Minibinder variants against TsaE

The target is tRNA threonylcarbamoyladenosine biosynthesis protein TsaE, from the Bacteroidota/Chlorobiota group.

Target sequence: MKFKNISESDYIKLFDLIQKKDKSLKIFLFSGKVGSGKTTMIKSFTNKLSVNNNTSSPTFNIVNEYKDDDKKSIYHFDLYRLKSINDLVEIGFGEYINSGNYCFIEWPEIAYSFFVDKYISINISINSKNSRDIDITFH

Starting binder: GLTPAERRRFSKQLRFLKGVAGAYRAKARRGEMTPRDRAFFQEVLDLILTVLARIEEVARANQ

The predicted pose of the binder on its target:
């Protein structure tokens, strides 16, 4: 699914479209250059799941945990600084992606081969300062 | 020996890696493995051996 000239106010609609297609999809992979807005889109999605959460990039912690309105966990990963698939094993990555909880993952490339079940890939391309092109693929 | 926390941590790591290996083994039985898949499958098997060796090292250190 490809969307052109998307603004931040439209991100909720993208989440709703994904949920309408398959509500069981929990693994979301976000690709795009630095500054493309991956974290901003994740914030929009997590705000849909939980009122009053403040989300920020977990760059220094690798993973941040939030709670939705039903007190279920939401996991936000930034894998940018990981150097090997052994690093993924050591942080317990398998436990998170197999939990049945939402996992929003920035810089997922090092982990691609571990995703052996269903997931969603979202690629964000800068179109202009306030506009993005979004490519959503269901796997 | 391992502490209860260490045992739980290593068991979860092995369970995850075994699950991934199983998915790739099933792919192989269907004849669907690419050369890249075979290379990654070998990496997963090597990681399992690494975790097993780490278990022995930690268990010895706790003696």
């Amino acid at each position: 699914m490809k969307f052109k000239n998307i603004s931040e106010s439209d991100y909720i609609k993208l989440f709703d479209l994904i949920q309408k297609k398959d509500k069981s999809l929990k693994i979301f992979l976000f690709s795009g250059k630095v500054g493309s807005g991956k974290t901003t889109m994740i914030k929009s999605f997590t705000n849909k799941l939980s009122v009053n959460n403040n989300t920020s990039s977990p760059t220094f912690n690798i993973v941040n945990e939030y709670k939705d309105d039903d007190k279920k966990s939401i996991y936000h990963f930034d894998l940018y600084r990981l150097k090997s698939i052994n690093d993924l094993v050591e942080i317990g990555f398998g436990e998170y992606i197999n939990s049945g909880n939402y996992c929003f993952i920035e810089w997922p490339e090092i982990a691609y081969s571990f995703f052996v079940d269903k997931y969603i890939s979202i690629n964000i391309s800068i179109n202009s300062k306030n506009s993005r092109d979004i490519d959503i693929t269901f796997h | 020996g391992l502490t209860p926390a260490e045992r739980r941590r290593f068991s979860k790591q092995l369970r995850f890696l075994k699950g991934v290996a199983g998915a790739y083994r099933a792919k192989a039985r269907r004849g669907e493995m690419t050369p890249r898949d075979r290379a990654f499958f070998q990496e997963v098997l090597d990681l399992i051996l690494t975790v097993l060796a780490r278990i022995e090292e930690v268990a010895r250190a706790n003696q």

Every structure and binding outcome here is a computed prediction, and none has been measured in an assay.

Variant 1. The swap L17M changes a leucine in the binder's first helix that rests against target V89. With it, the binder ends up with far better predicted binding. M17 still meets V89, while binder E43 gains a hydrogen bond to target S113, binder Y24 settles against that serine, and binder F40 trades target I85 and F114 for Y112. Flexible methionine may let the helices seat differently. This becomes the running best.

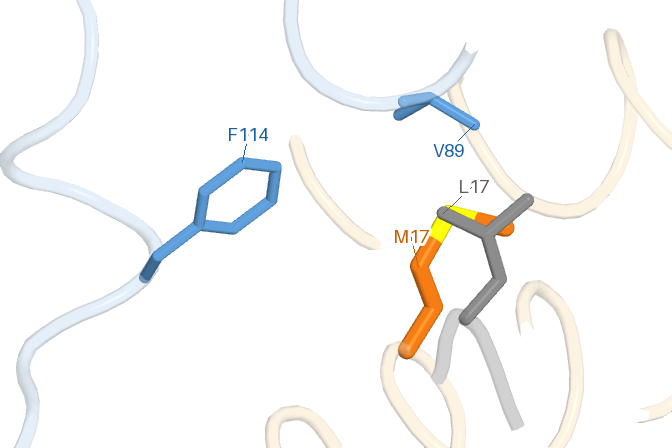
L17M near target V89 and F114, with the old side chain gray, the new one orange and target residues blue. In every panel, a dashed line is a polar contact in that particular model; the discussion ignores those that don't recur across predictions.

Variant 2. F16I replaces a helix 1 ring that lies against target G94, I97 and F114. The predicted affinity flag points sharply down. No reliable placement emerges, so F16 stays. Branched isoleucine probably cannot cover this nonpolar patch as a flat ring does.

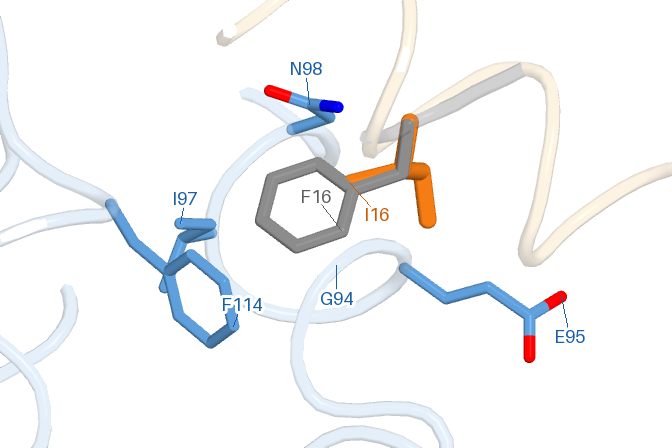
F16I laid onto the earlier pose, near target G94, I97 and F114.

Variant 3. In R9K/K12R/F40N, binder R9 has no steady partner, K12 forms a salt bridge with target E95, and F40, on helix 2, touches target Y112 and S113. If these swaps are made, binding is predicted to be better. K9 grazes target E90, R12 keeps the bridge, and N40 hydrogen-bonds to S113, which binder E43 now also leans against. A small amide plausibly suits the serine, though this variant alone cannot assign credit. All three swaps join the running best.

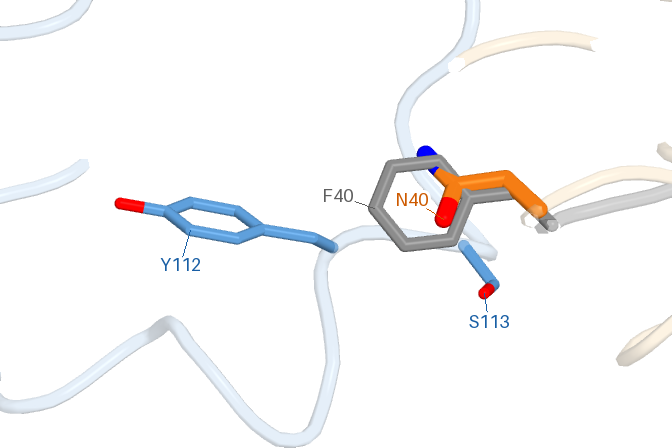
F40N beside target Y112 and S113.

Variant 4. Q13W/F16Y/V51A alters binder Q13, which hydrogen-bonds to the backbone of target V89, along with F16 on the nonpolar patch and V51, which brushes V89. Following these swaps, the binder is predicted to bind much more weakly. Its position is uncertain. The larger side chains at 13 and 16 may crowd the interface, and the set is dropped.

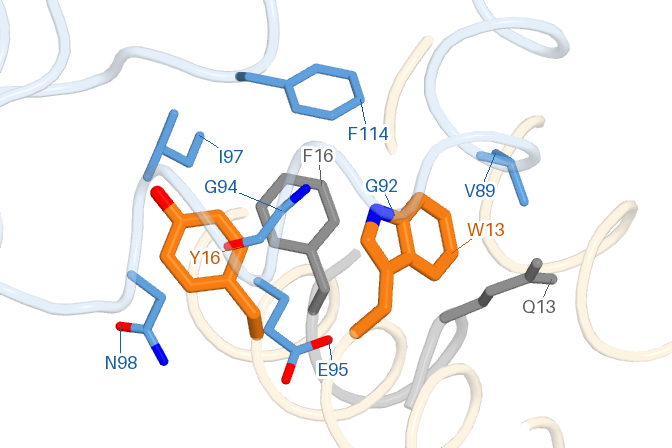
F16Y and Q13W with target V89, G94, I97 and F114.

Variant 5. N40F restores phenylalanine in place of the amide bonded to target S113. Introduce it and the result is a large decline in predicted binding. The ring touches S113 but cannot form that hydrogen bond. This isolates position 40 and suggests that N40, which is retained, drives the gain in variant 3.

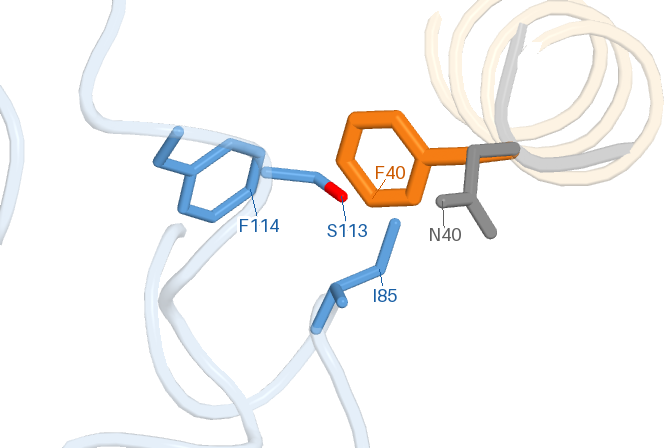
N40F near target I85, S113 and F114, with the old binder laid onto the new pose.

Variant 6. F16L/N40W/E43N changes the ring on target G94, I97 and F114, plus two helix 2 side chains that hydrogen-bond to target S113. Checked in silico, it looks like a major downgrade. The binder finds no dependable pose, perhaps because two anchoring points are disturbed at once. The running best stands.

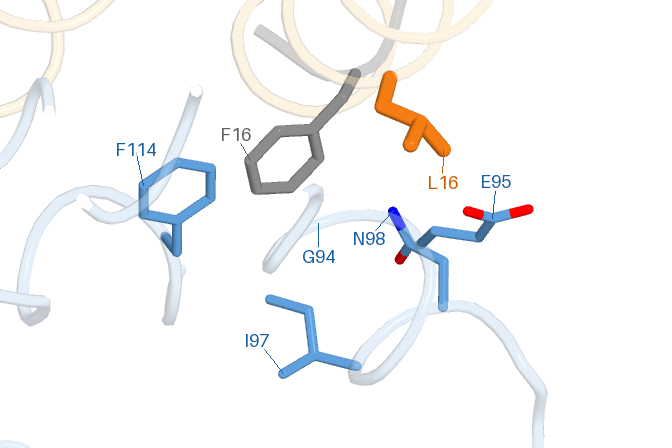
F16L with target G94, I97 and F114.

Variant 7. K18E reverses the charge of a helix 1 residue with no lasting target contact. As for predicted binding, it ends up about where it was. E18 also finds no partner, which probably explains the indifference. K18 stays.

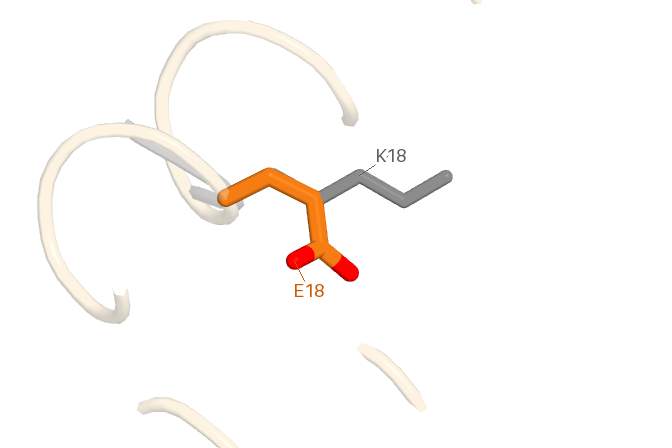
K18E, with no target residue close enough to draw.

Variant 8. V44I enlarges a helix 2 residue that sits against target S113. The predicted affinity flag is flat. I44 reaches target F114 as well, but the added contact brings no evident benefit and the swap is not kept.

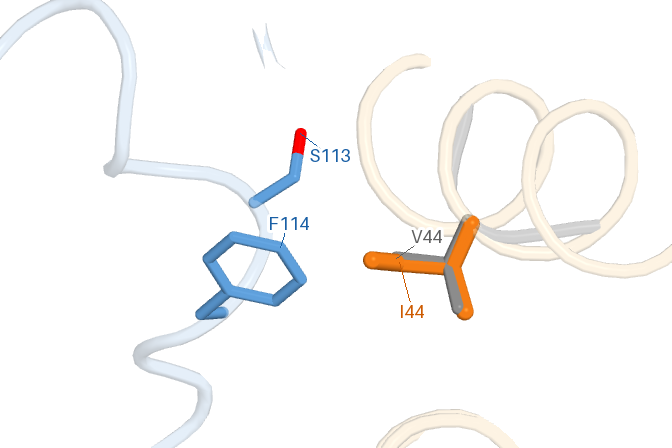
V44I beside target S113 and F114.

Variant 9. T50N changes a helix 2 threonine that only skims target N86. If it is made, binding is expected to be comparable. N50 skims the same residue, so this edge position seems to accept either small polar group. T50 remains.

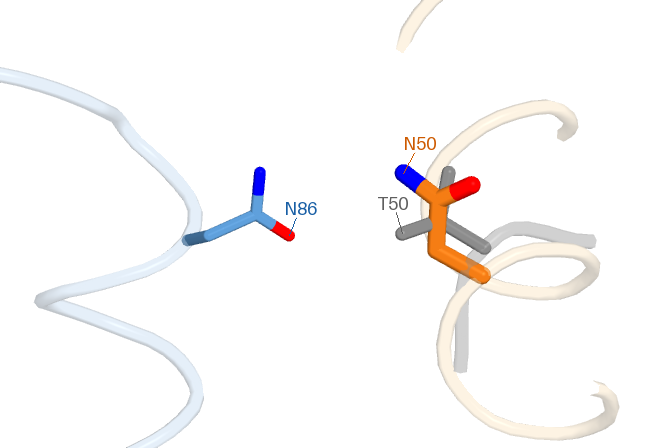
T50N beside target N86.

Variant 10. F16V shrinks the side chain covering target G94, I97 and F114. Following this swap, modelled binding is weaker. V16 touches target G94 and E95 but misses I97 and F114, and binder N40 loses its bond to target S113. Lost hydrophobic coverage is the likely cost, though the contacts do not explain why valine suffers less than isoleucine. F16 is retained.

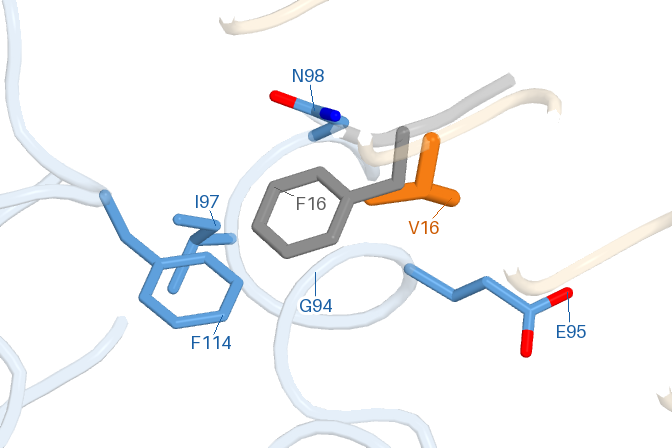
F16V with target G94, E95, I97 and F114.

Variant 11. N40H/V44I/L47A lies wholly on helix 2, where N40 and V44 meet target S113 and L47 meets target I85 and F114. Introduce the set and predicted binding declines. H40 touches target Y112 and S113 without the hydrogen bond, I44 adds F114, and A47 keeps only I85. New contacts of binder F16 with target N98 and binder T50 with target N86 do not compensate. Since V44I alone is neutral, the cost probably lies at 40, 47 or both. Nothing carries forward.

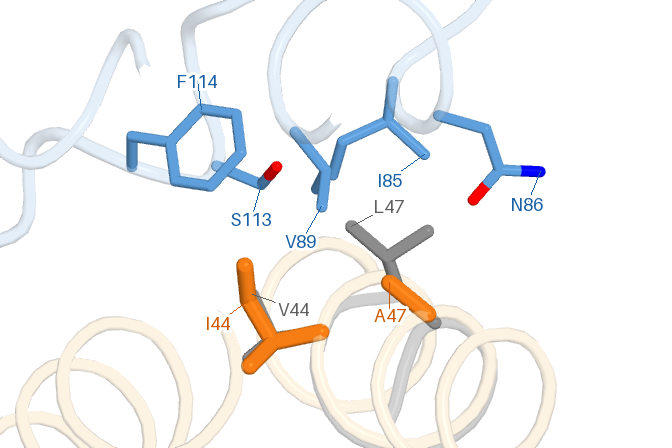
L47A and V44I with target I85, S113 and F114.

Variant 12. R12N/K27I/L47Y replaces the arginine paired with target E95, a helix 1 lysine grazing target V116, and the leucine on target I85 and F114. The computational check indicates a steep downgrade, and the set is discarded. No trustworthy pose results. Losing the salt bridge or forcing tyrosine into leucine's space could each contribute.

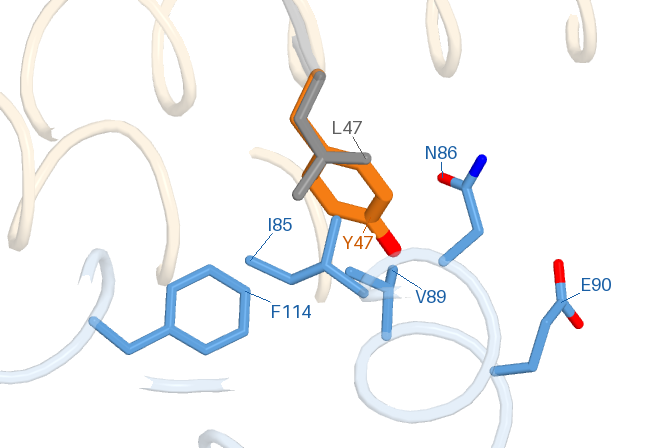
L47Y laid onto the earlier pose, near target I85, V89 and F114.

Variant 13. F16V/N40E/L47Q changes two hydrophobic contacts with target F114 and the amide bonded to target S113. Here the binder ends up with far worse predicted binding and no settled position. The drop exceeds that of F16V alone, suggesting a further penalty from charge at 40 or polarity at 47. The running best is unchanged.

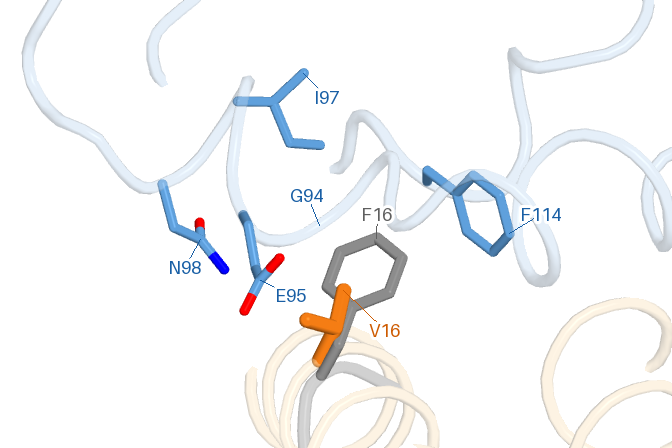
F16V laid onto the earlier pose, near target G94, I97 and F114.

Variant 14. In A23L/K27A/R36M, binder A23 rests on target V116, K27 brushes it, and R36 on helix 2 has no steady partner. The predicted affinity flag is down by a wide margin. L23 still meets V116, A27 and M36 make no lasting contact, and binder N40 loses its hydrogen bond to target S113. That loss may matter, but it cannot be traced to one swap. None is kept.

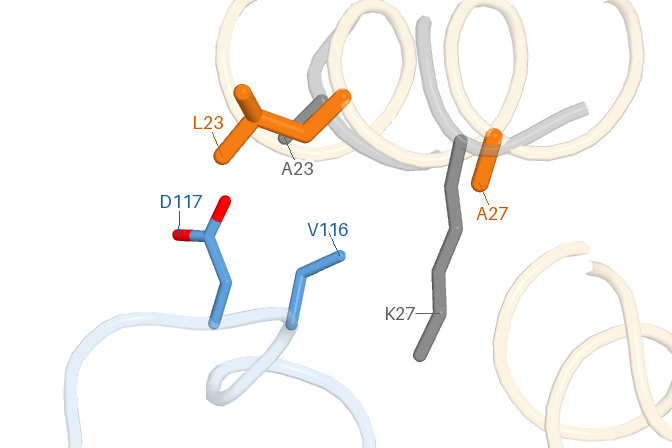
A23L and K27A near target V116 and D117.

Variant 15. K18Y puts a ring in place of the unpartnered helix 1 lysine. If this swap is made, predicted binding is comparable. Y18, like E18, does not engage the target, so the position appears tolerant. K18 stays.

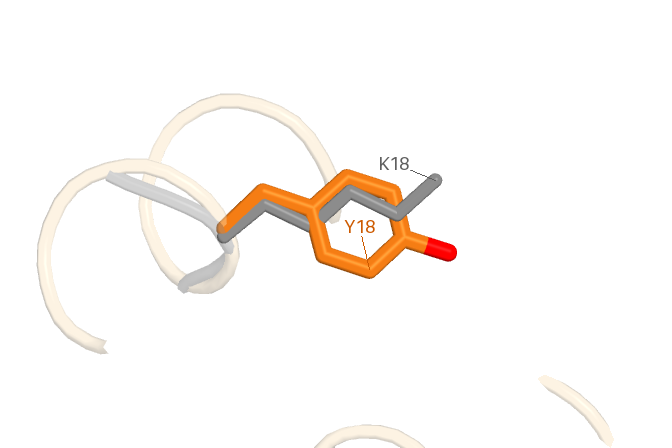
K18Y, with no target residue near enough to show.

Variant 16. R12H/K27L/N40Q alters the salt bridge to target E95, the light touch on target V116 and a hydrogen bond to target S113. Following these swaps, computed binding is far weaker. The binder adopts a different pose: H12 hydrogen-bonds to target E65, S73 and Y75, L27 meets target I62 and R81, and Q40 bonds to the backbone of target T59 and touches F60. The move more likely reflects a weakened hold on the original site than a useful alternative, and the set is dropped.

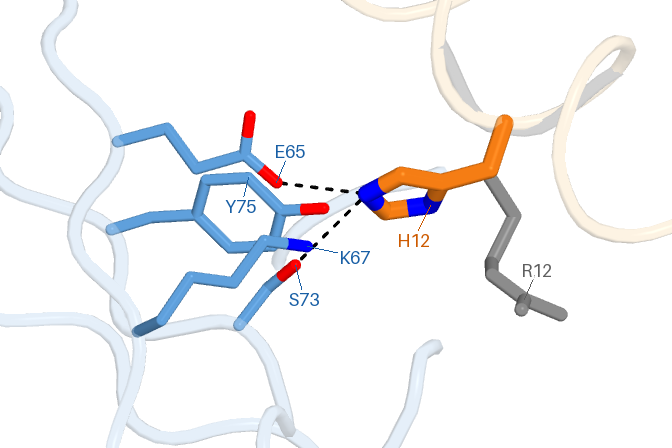
R12H near target E65, S73 and Y75, with the old binder laid onto the new pose.

Variant 17. R12Q/R30Y/L47R replaces the helix 1 arginines paired with target E95 and D117, and the leucine on target I85 and F114. Introducing it gives a large decline in predicted binding, with no reliable placement. Removing both salt bridges and setting a charge against nonpolar residues are plausible causes. The running best holds.

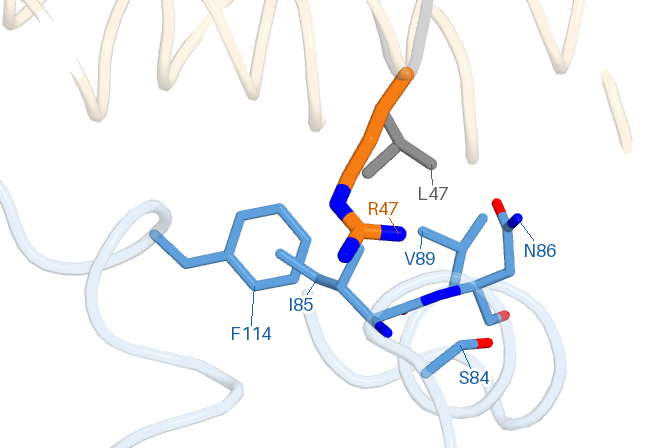
L47R laid onto the earlier pose, near target I85, V89 and F114.

Variant 18. In V20F/Y24R/N40S, binder V20 contacts target F114, Y24 lies on target S113 and V116 and bonds to the serine's backbone, and N40 also bonds to S113. Checked in silico, this looks like a severe downgrade and is set aside. The pose is unresolved, so crowding at 20 and lost bonds around S113 remain guesses.

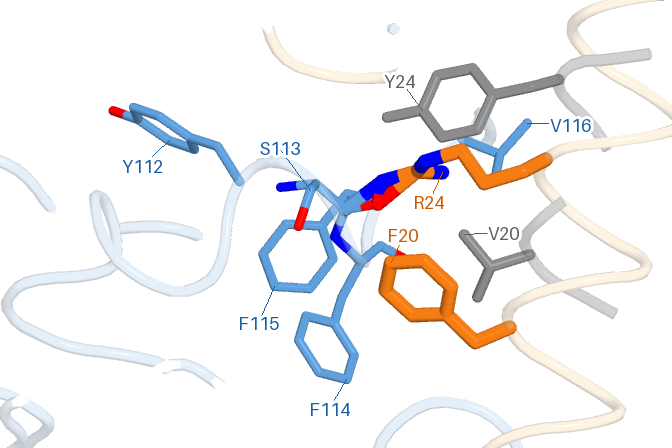
Y24R and V20F with target S113, F114 and V116.

Variant 19. A23R lengthens the helix 1 alanine resting on target V116. The binder ends up predicted to bind about as well as before. R23 keeps V116 and adds a salt bridge and a backbone hydrogen bond with target D117. The cost of ordering and desolvating arginine may offset these gains. A23 stays.

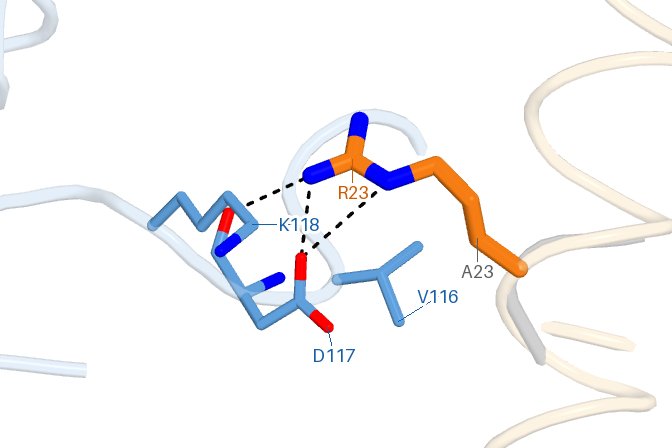
A23R with target V116, D117 and K118.

The overall best is variant 3, which carries R9K/K12R/L17M/F40N. It is predicted to bind far better than the start, with a confidently modelled interface.

Final binder: GLTPAERRKFSRQLRFMKGVAGAYRAKARRGEMTPRDRANFQEVLDLILTVLARIEEVARANQ

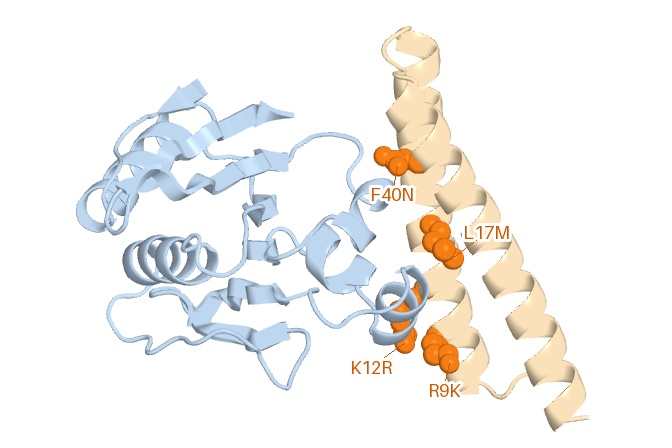
The final complex, with the target pale blue, the binder pale orange and side chains that differ from the start as orange spheres.

The predictions favor a binder that covers target I85, V89, I97 and F114 with hydrophobic side chains and offers hydrogen bonds to target S113. The clearest preferences on the binder, each tested by a single swap, are phenylalanine over isoleucine or valine at 16, methionine over leucine at 17, and asparagine over phenylalanine at 40. Supporting contacts come from aliphatic V20, V44 and L47, hydrogen-bonding Q13, Y24 and E43, and positive R12 and R30 opposite target E95 and D117. Apart from V44, these are changed only in combinations, so their individual importance is less certain.

The predictions argue against shrinking binder position 16, losing the hydrogen bond at 40, or replacing several interface residues at once. The single swaps tried at 18, 23, 44 and 50 leave predicted binding about level, even where they add contacts.